Mutating a nanobody against a Desulfovibrionaceae Hpt protein

The target was an Hpt protein from Desulfovibrionaceae, possibly a single domain of it: MNIESLSDELILDTAKSLDRLDGEVEFLREIYGLFLEDGPTRLATISNALDEGDFIKASKAAHSLKGMCGTLNASALMELALELEMACRERNKAEAMRLKNEVERLLDVVVERIAAFMA

The starting nanobody, numbered sequentially along its chain, was: QVQLVESGGGLVQAGDSLRLSCAASGRTSEIALMGWFRQAPGKERERVASILADNGKTDYADSVKGRFTISRDNAKRTLYLQMNTLKPEDTAVYYCAAVDKELQLYWGQGTQVTVSS

The two are predicted to dock like this:
């Protein structure tokens, strides 16, 4: 996935998330704080599970990350997490590792956008 | 899925105390964050207080700091809001909110608090 060509809304649609909360920006900041902690933790779980060959654990962690991204309106990362989940279900280690690296790159961008929103 | 039901609202006089309860059911072990919101007539809903499930860290709106206390009883799956020194401007419908570990947001139906002078 070419991150540089993604629109801002596909990376993190903060306007949609804020509208869902009736404009309560401090509560959105708390939700983003949960993601800053749990998003990278899910990625670490995926990486460790793939290193151990535990595709069931990797798939479940990818599924969880996908759900989090969907709720935050981080749709590009959500779709990438779905591809990673599918590769894990197919036990395709090479593809899963490739997708995990792409997930890591895009997660870093999402984290940067959240940090900018919270500043 | 989480279901939230508020109770404890009513009519009180300025200076009185009132405790709101929010009973949570369903997948309550998956709750990561809970909060109280309120909506006064003609105003947007605002956050009053929040509590993190993992460490119990709380946060309060400036307008209620020192007067309101949020707490949670995990054994009873209940969120509380202790409201002391109530003022007419605290009059609102109070809503319980929860956010689970997949960041899904849930709302209760609300309970009316009316503070007369």

All structures and binding effects here were computed, and none was tested by experiment.

The first design, L33M+L103T, was predicted to impair binding. In the nanobody's CDR3, Leu103 had nestled among the target's Leu34, Phe35, Met68, Thr71 and Leu72. The binder settled differently, with the smaller, polar threonine near Ser17 and Leu21, hydrogen bonding to Asn73 and the Thr71 backbone. Met33 in CDR1 kept leucine's partners and added the target's Ile31. Leaving the hydrophobic cluster may have been costly, but the starting sequence remained the parent either way.

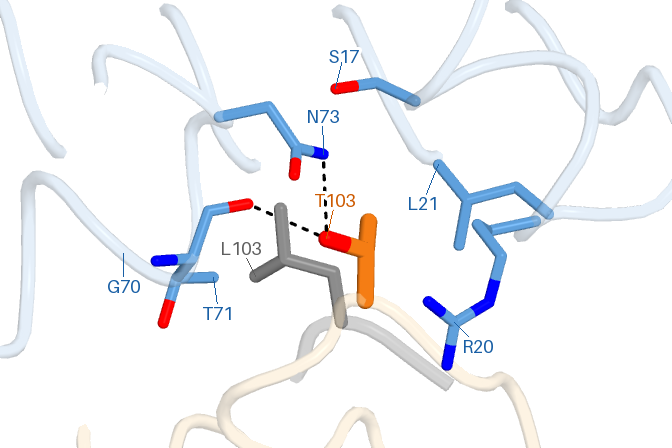
L103T near the target's Ser17, Leu21, Thr71 and Asn73, with the old binder overlaid on the new pose (old side chain gray, new orange, target residues blue). Here and below, any dashes link polar atoms that lie close in one sampled model; the discussion ignores those that don't recur across predictions.

E102N+L105T was predicted to be neutral and was not kept. Both CDR3 residues had only grazed the target. Asn102 gained a backbone hydrogen bond to the target's Thr71 and Thr105 met Phe27, but framework Arg47 lost its packing against Glu24 and Phe27, perhaps offsetting the gains.

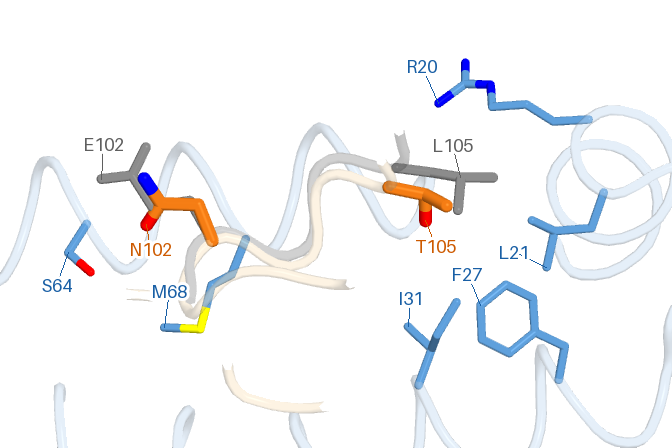
E102N+L105T near the target's Arg20, Leu21, Phe27 and Met68.

The combination D59N+V99T+L105A was computed to be unfavorable. Asn59 in CDR2 hydrogen bonded to the target's Glu30, and Ala105 formed a backbone bond with Arg20. However, CDR3 Val99 had rested against the target's Phe27 and Ile31, and threonine exchanged Ile31 for Leu21. A hydroxyl may suit this oily surface poorly, though the binder's Arg47 also lost its hold on Glu24.

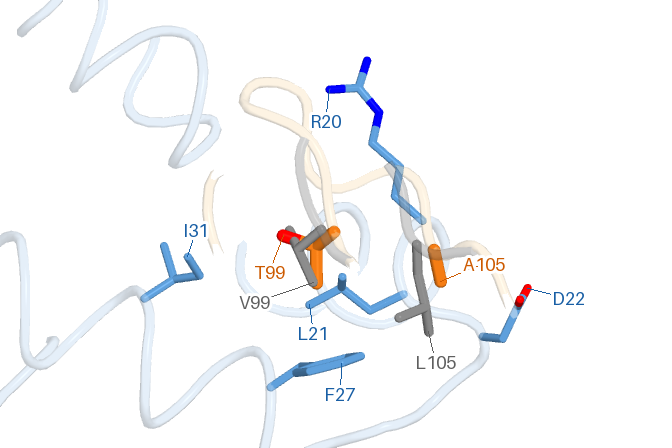
V99T and L105A by the target's Arg20, Leu21, Phe27 and Ile31, with the old binder overlaid.

L103V was predicted to be strongly deleterious. Valine touched the target's Leu21 and Thr71, abandoning Leu34, Phe35, Met68 and Leu72. As a lone mutation, it suggested that hydrophobicity was not enough here, and that leucine's length and shape mattered.

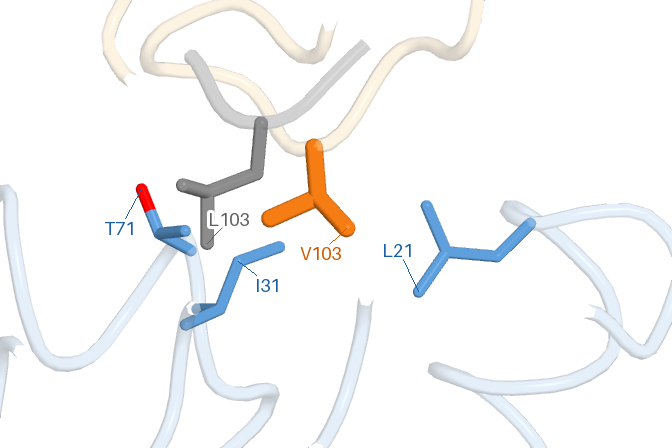
L103V beside the target's Leu21, Ile31 and Thr71, with the old binder overlaid.

S50Y+D59R+L103Y was predicted to impair binding. In CDR2, Tyr50 preserved serine's hydrogen bond to the target's Glu30, and Arg59 added a salt bridge to it. Tyr103 retained leucine's neighbors while hydrogen bonding to Asp38 and the target backbone. Yet the binder's Ala32, Leu33 and Arg47 each lost packing, so the bulkier residues may have disturbed the surrounding fit.

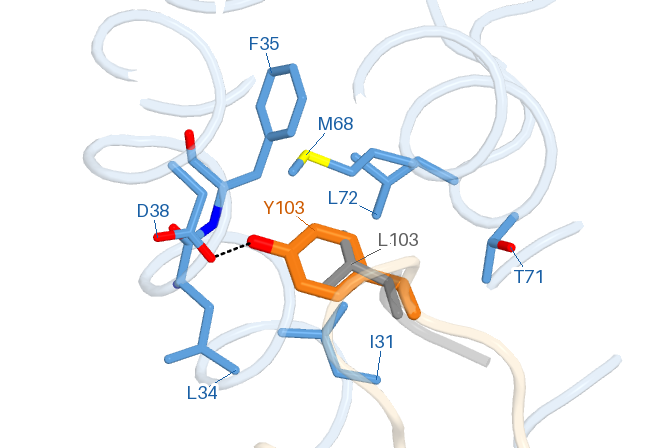
L103Y among the target's Leu34, Phe35, Asp38, Met68 and Leu72.

For L52F+E102N, the predicted effect was neutral, and the parent was retained. CDR2 Leu52 had scarcely reached the target's Leu34, whereas phenylalanine covered Glu30, Ile31 and Leu34. Asn102 bonded through its backbone to Arg20. The binder also moved, separating its Ala32 from Leu34 and its Leu33 from Glu30, which may have canceled any benefit.

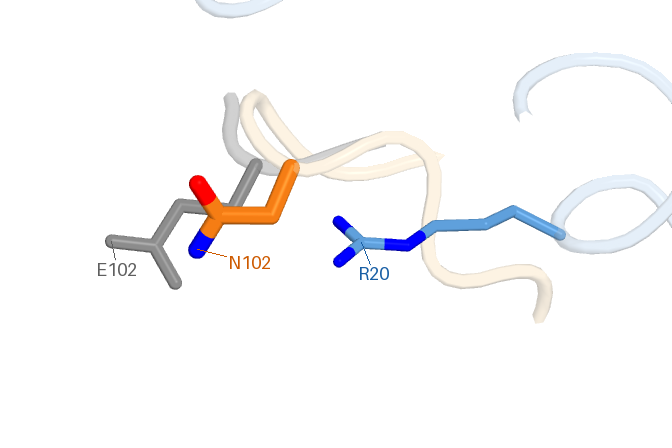
E102N next to the target's Arg20, with the old binder overlaid.

V99L was computed to be unfavorable. The longer side chain kept the target's Ile31 but lost Phe27, and framework Glu44 came close to the similarly charged Asp22. Valine's compact shape apparently fitted better.

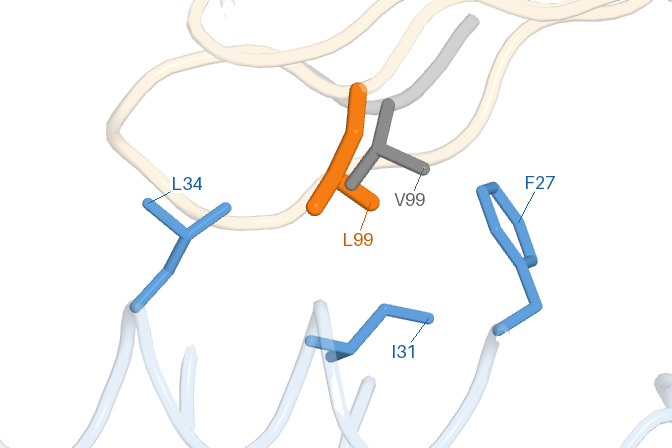
V99L near the target's Phe27, Ile31 and Leu34.

E102Q was predicted to be neutral and was set aside. Glutamine made firmer contact with the target's Ser64, which glutamate had only brushed. The charge at this peripheral position seemed to matter little.

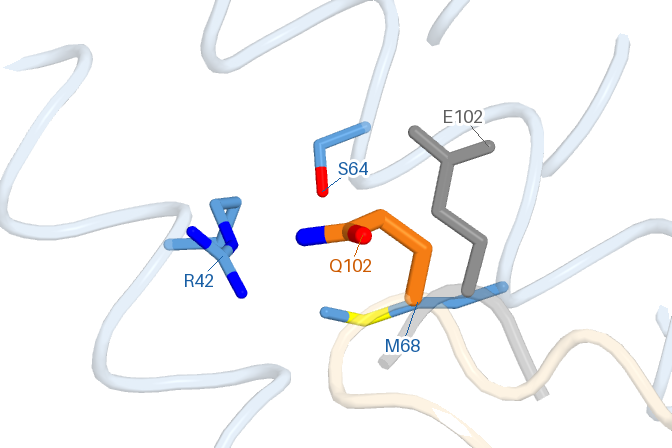
E102Q near the target's Arg42, Ser64 and Met68.

The mutation S50G was predicted to be deleterious. Glycine replaced serine's hydrogen bond to the target's Glu30 with one from the backbone, and the binder's Arg47 lost contact with Phe27. A small hydroxyl is a natural partner for a carboxylate, and the backbone was probably a poorer substitute.

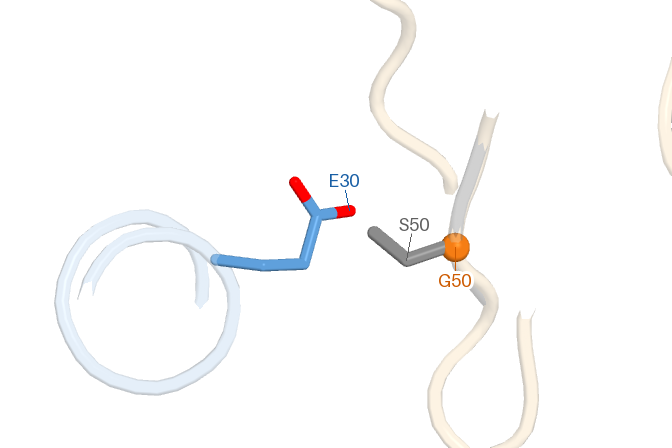
S50G opposite the target's Glu30, with the old binder overlaid.

L33V+L103H+Q104Y was computed to be highly unfavorable. No reliable binding arrangement emerged, so the new contacts could not be interpreted. The design had replaced marginal Gln104 in CDR3 together with two well-engaged leucines, including Leu33, which lay against the target's Phe27, Glu30 and Leu34.

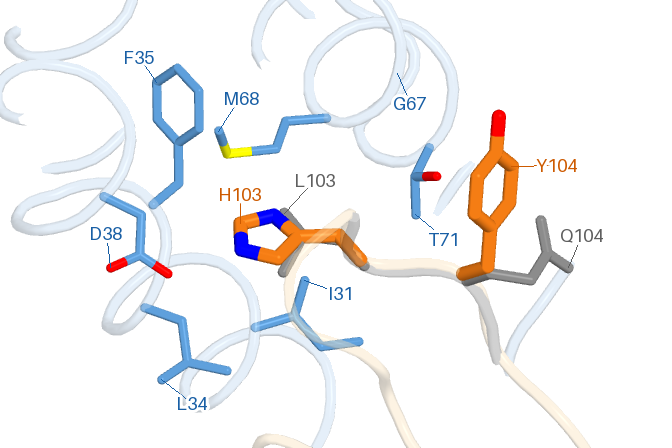
L103H and Q104Y with the target's Leu34, Phe35, Asp38, Met68 and Thr71.

A32L was predicted to improve binding and became the parent. In CDR1, alanine had touched the target's Leu34, while leucine met Ile31 as the nanobody repositioned. The binder's Leu33 also reached Ile31, Val99 gained Leu21, and Leu103 now lay along Ser17, Arg20 and Leu21. The new hydrophobic fit seemingly outweighed the loss of a salt bridge from framework Arg45 to the target's Asp22 and of Arg47's backbone bond to Glu24.

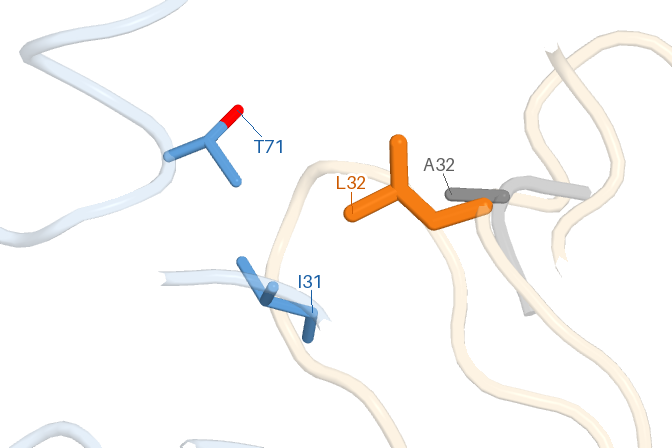
A32L by the target's Ile31 and Thr71, with the old binder overlaid.

On this parent, L33S+L103W was predicted to impair binding severely. Ser33 hydrogen bonded to the target's Glu30 but surrendered leucine's packing with Phe27 and Ile31. Trp103 kept its predecessor's contacts and extended to Leu28, Thr71 and Leu72. Either the lost hydrophobic cover or the tryptophan's bulk could have been responsible.

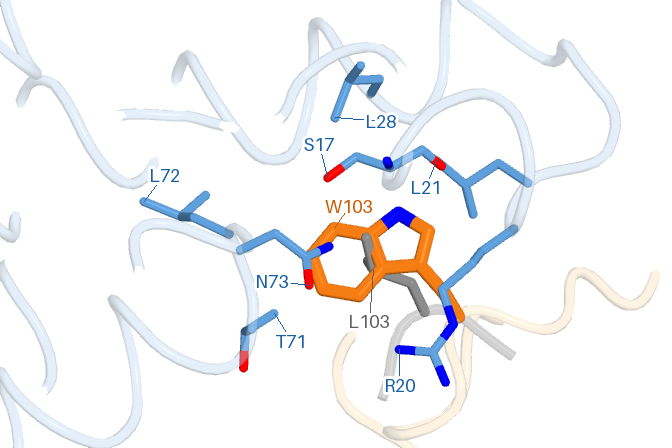
L103W among the target's Arg20, Leu21, Leu28, Thr71 and Leu72.

L33K was predicted to be strongly deleterious. The complex could not be modeled with confidence. Although the target's acidic Glu26 and Glu30 were nearby, leucine's partners had been Phe27 and Ile31, and placing a charge against those nonpolar residues was plausibly costly.

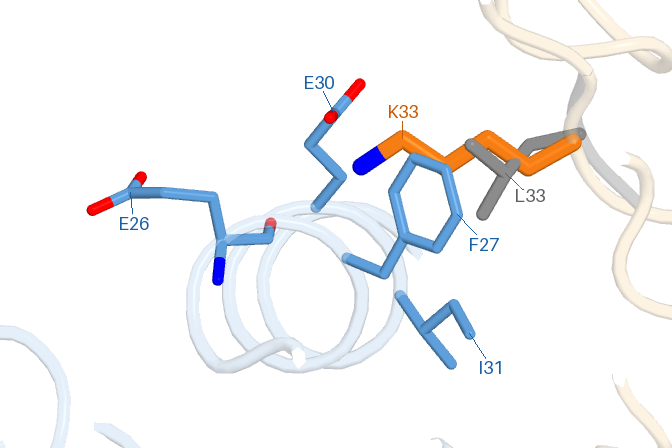
L33K overlaid on the parent's pose, near the target's Glu26, Phe27, Glu30 and Ile31.

L32F+L52F+L105T was computed to be favorable and was carried forward. Phe32 bridged the target's Ile31 and Thr71, and Phe52 turned a faint contact with Glu30 into packing against Glu30 and Leu34. Thr105 gave up Asp22 and Phe27 for Leu21 and a hydrogen bond to the Arg20 backbone, while framework Trp107 engaged Asp22 and Glu24. L52F and L105T had each appeared in neutral designs, so the benefit may have come from Phe32, the combination or the altered orientation.

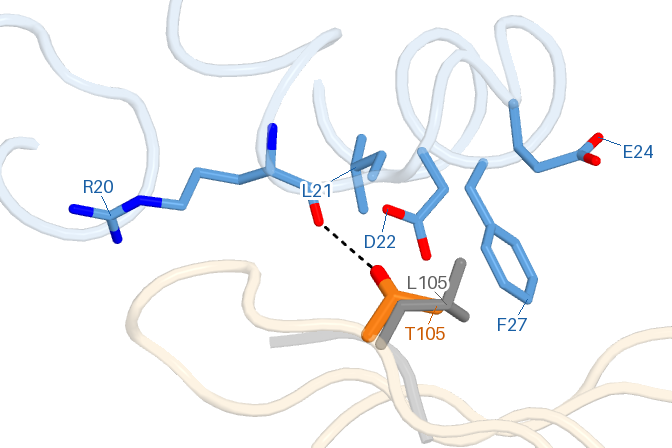
L105T beside the target's Arg20, Leu21, Asp22 and Phe27.

A53T+T105I was predicted to be beneficial and became the next parent. Position 53 in CDR2 made no stable target contact with either residue. Ile105 sacrificed threonine's hydrogen bond but spanned the target's Leu21, Asp22 and Phe27. This wider nonpolar cover was the likelier explanation, although an indirect effect of Thr53 could not be excluded.

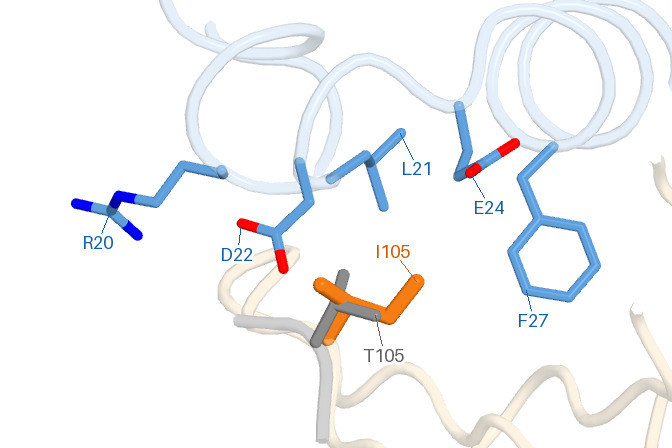
T105I beside the target's Arg20, Leu21, Asp22 and Phe27.

With F32L+F52N+E102P, the computed effect was very unfavorable. Leu32 kept the target's Ile31 but lost Thr71, and Asn52 only skimmed Leu34, where phenylalanine had covered it and Glu30. Pro102 preserved the backbone bond to Arg20. Removing both aromatic rings probably weakened the packing, though proline may also have strained CDR3.

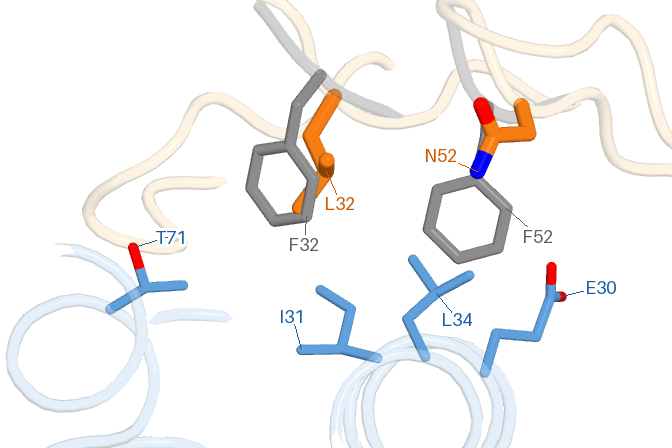
F32L and F52N near the target's Glu30, Ile31, Leu34 and Thr71.

L33P+G35V was predicted to impair binding sharply. Pro33 lost the target's Phe27 and hardly reached Ile31. Val35, also in CDR1, gained contact with Phe27, but the binder's Trp107 came away from Asp22 and Glu24, and Leu103 from Thr71. Proline's rigidity or crowding by valine may have upset the interface.

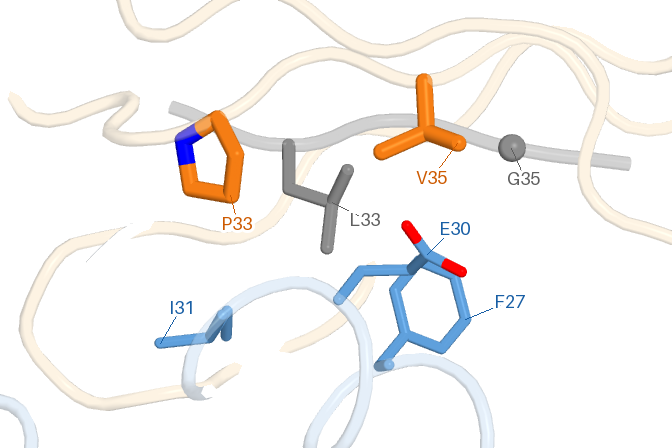
L33P+G35V facing the target's Phe27, Glu30 and Ile31.

The best design was the parent established by A53T+T105I. It carried A32F+L52F+A53T+L105I relative to the start and was predicted to bind far better, with a confidently modeled interface: QVQLVESGGGLVQAGDSLRLSCAASGRTSEIFLMGWFRQAPGKERERVASIFTDNGKTDYADSVKGRFTISRDNAKRTLYLQMNTLKPEDTAVYYCAAVDKELQIYWGQGTQVTVSS

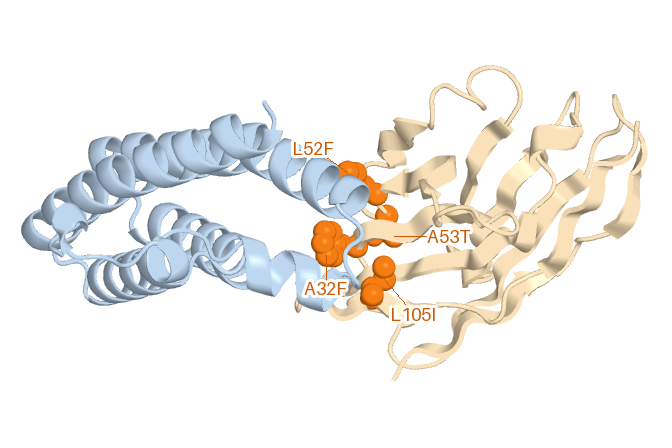
The final complex, with the target pale blue, the binder pale orange and side chains differing from the start as orange spheres.

The predictions favored a binder that covered the target's Leu21, Phe27, Ile31 and Leu34 with well-fitted nonpolar side chains. That meant leucine at binder positions 33 and 103, compact valine at 99 and a large hydrophobic residue at 32. The best design also had phenylalanine at 52 and isoleucine at 105, neither tested alone, and framework Phe37 against the target's Phe27. At the acidic rim, the models paired the binder's Ser50 and Arg47 with Glu30, Arg45 with Glu24, and Trp107 with Asp22. Position 102 tolerated neutral amides without a predicted gain.

The changes to avoid were lysine at 33, valine at 103, leucine at 99 and glycine at 50, each computed to be unfavorable on its own. Every other design that replaced Leu33 or Leu103 also fared worse in the predictions, even when it added hydrogen bonds or a salt bridge.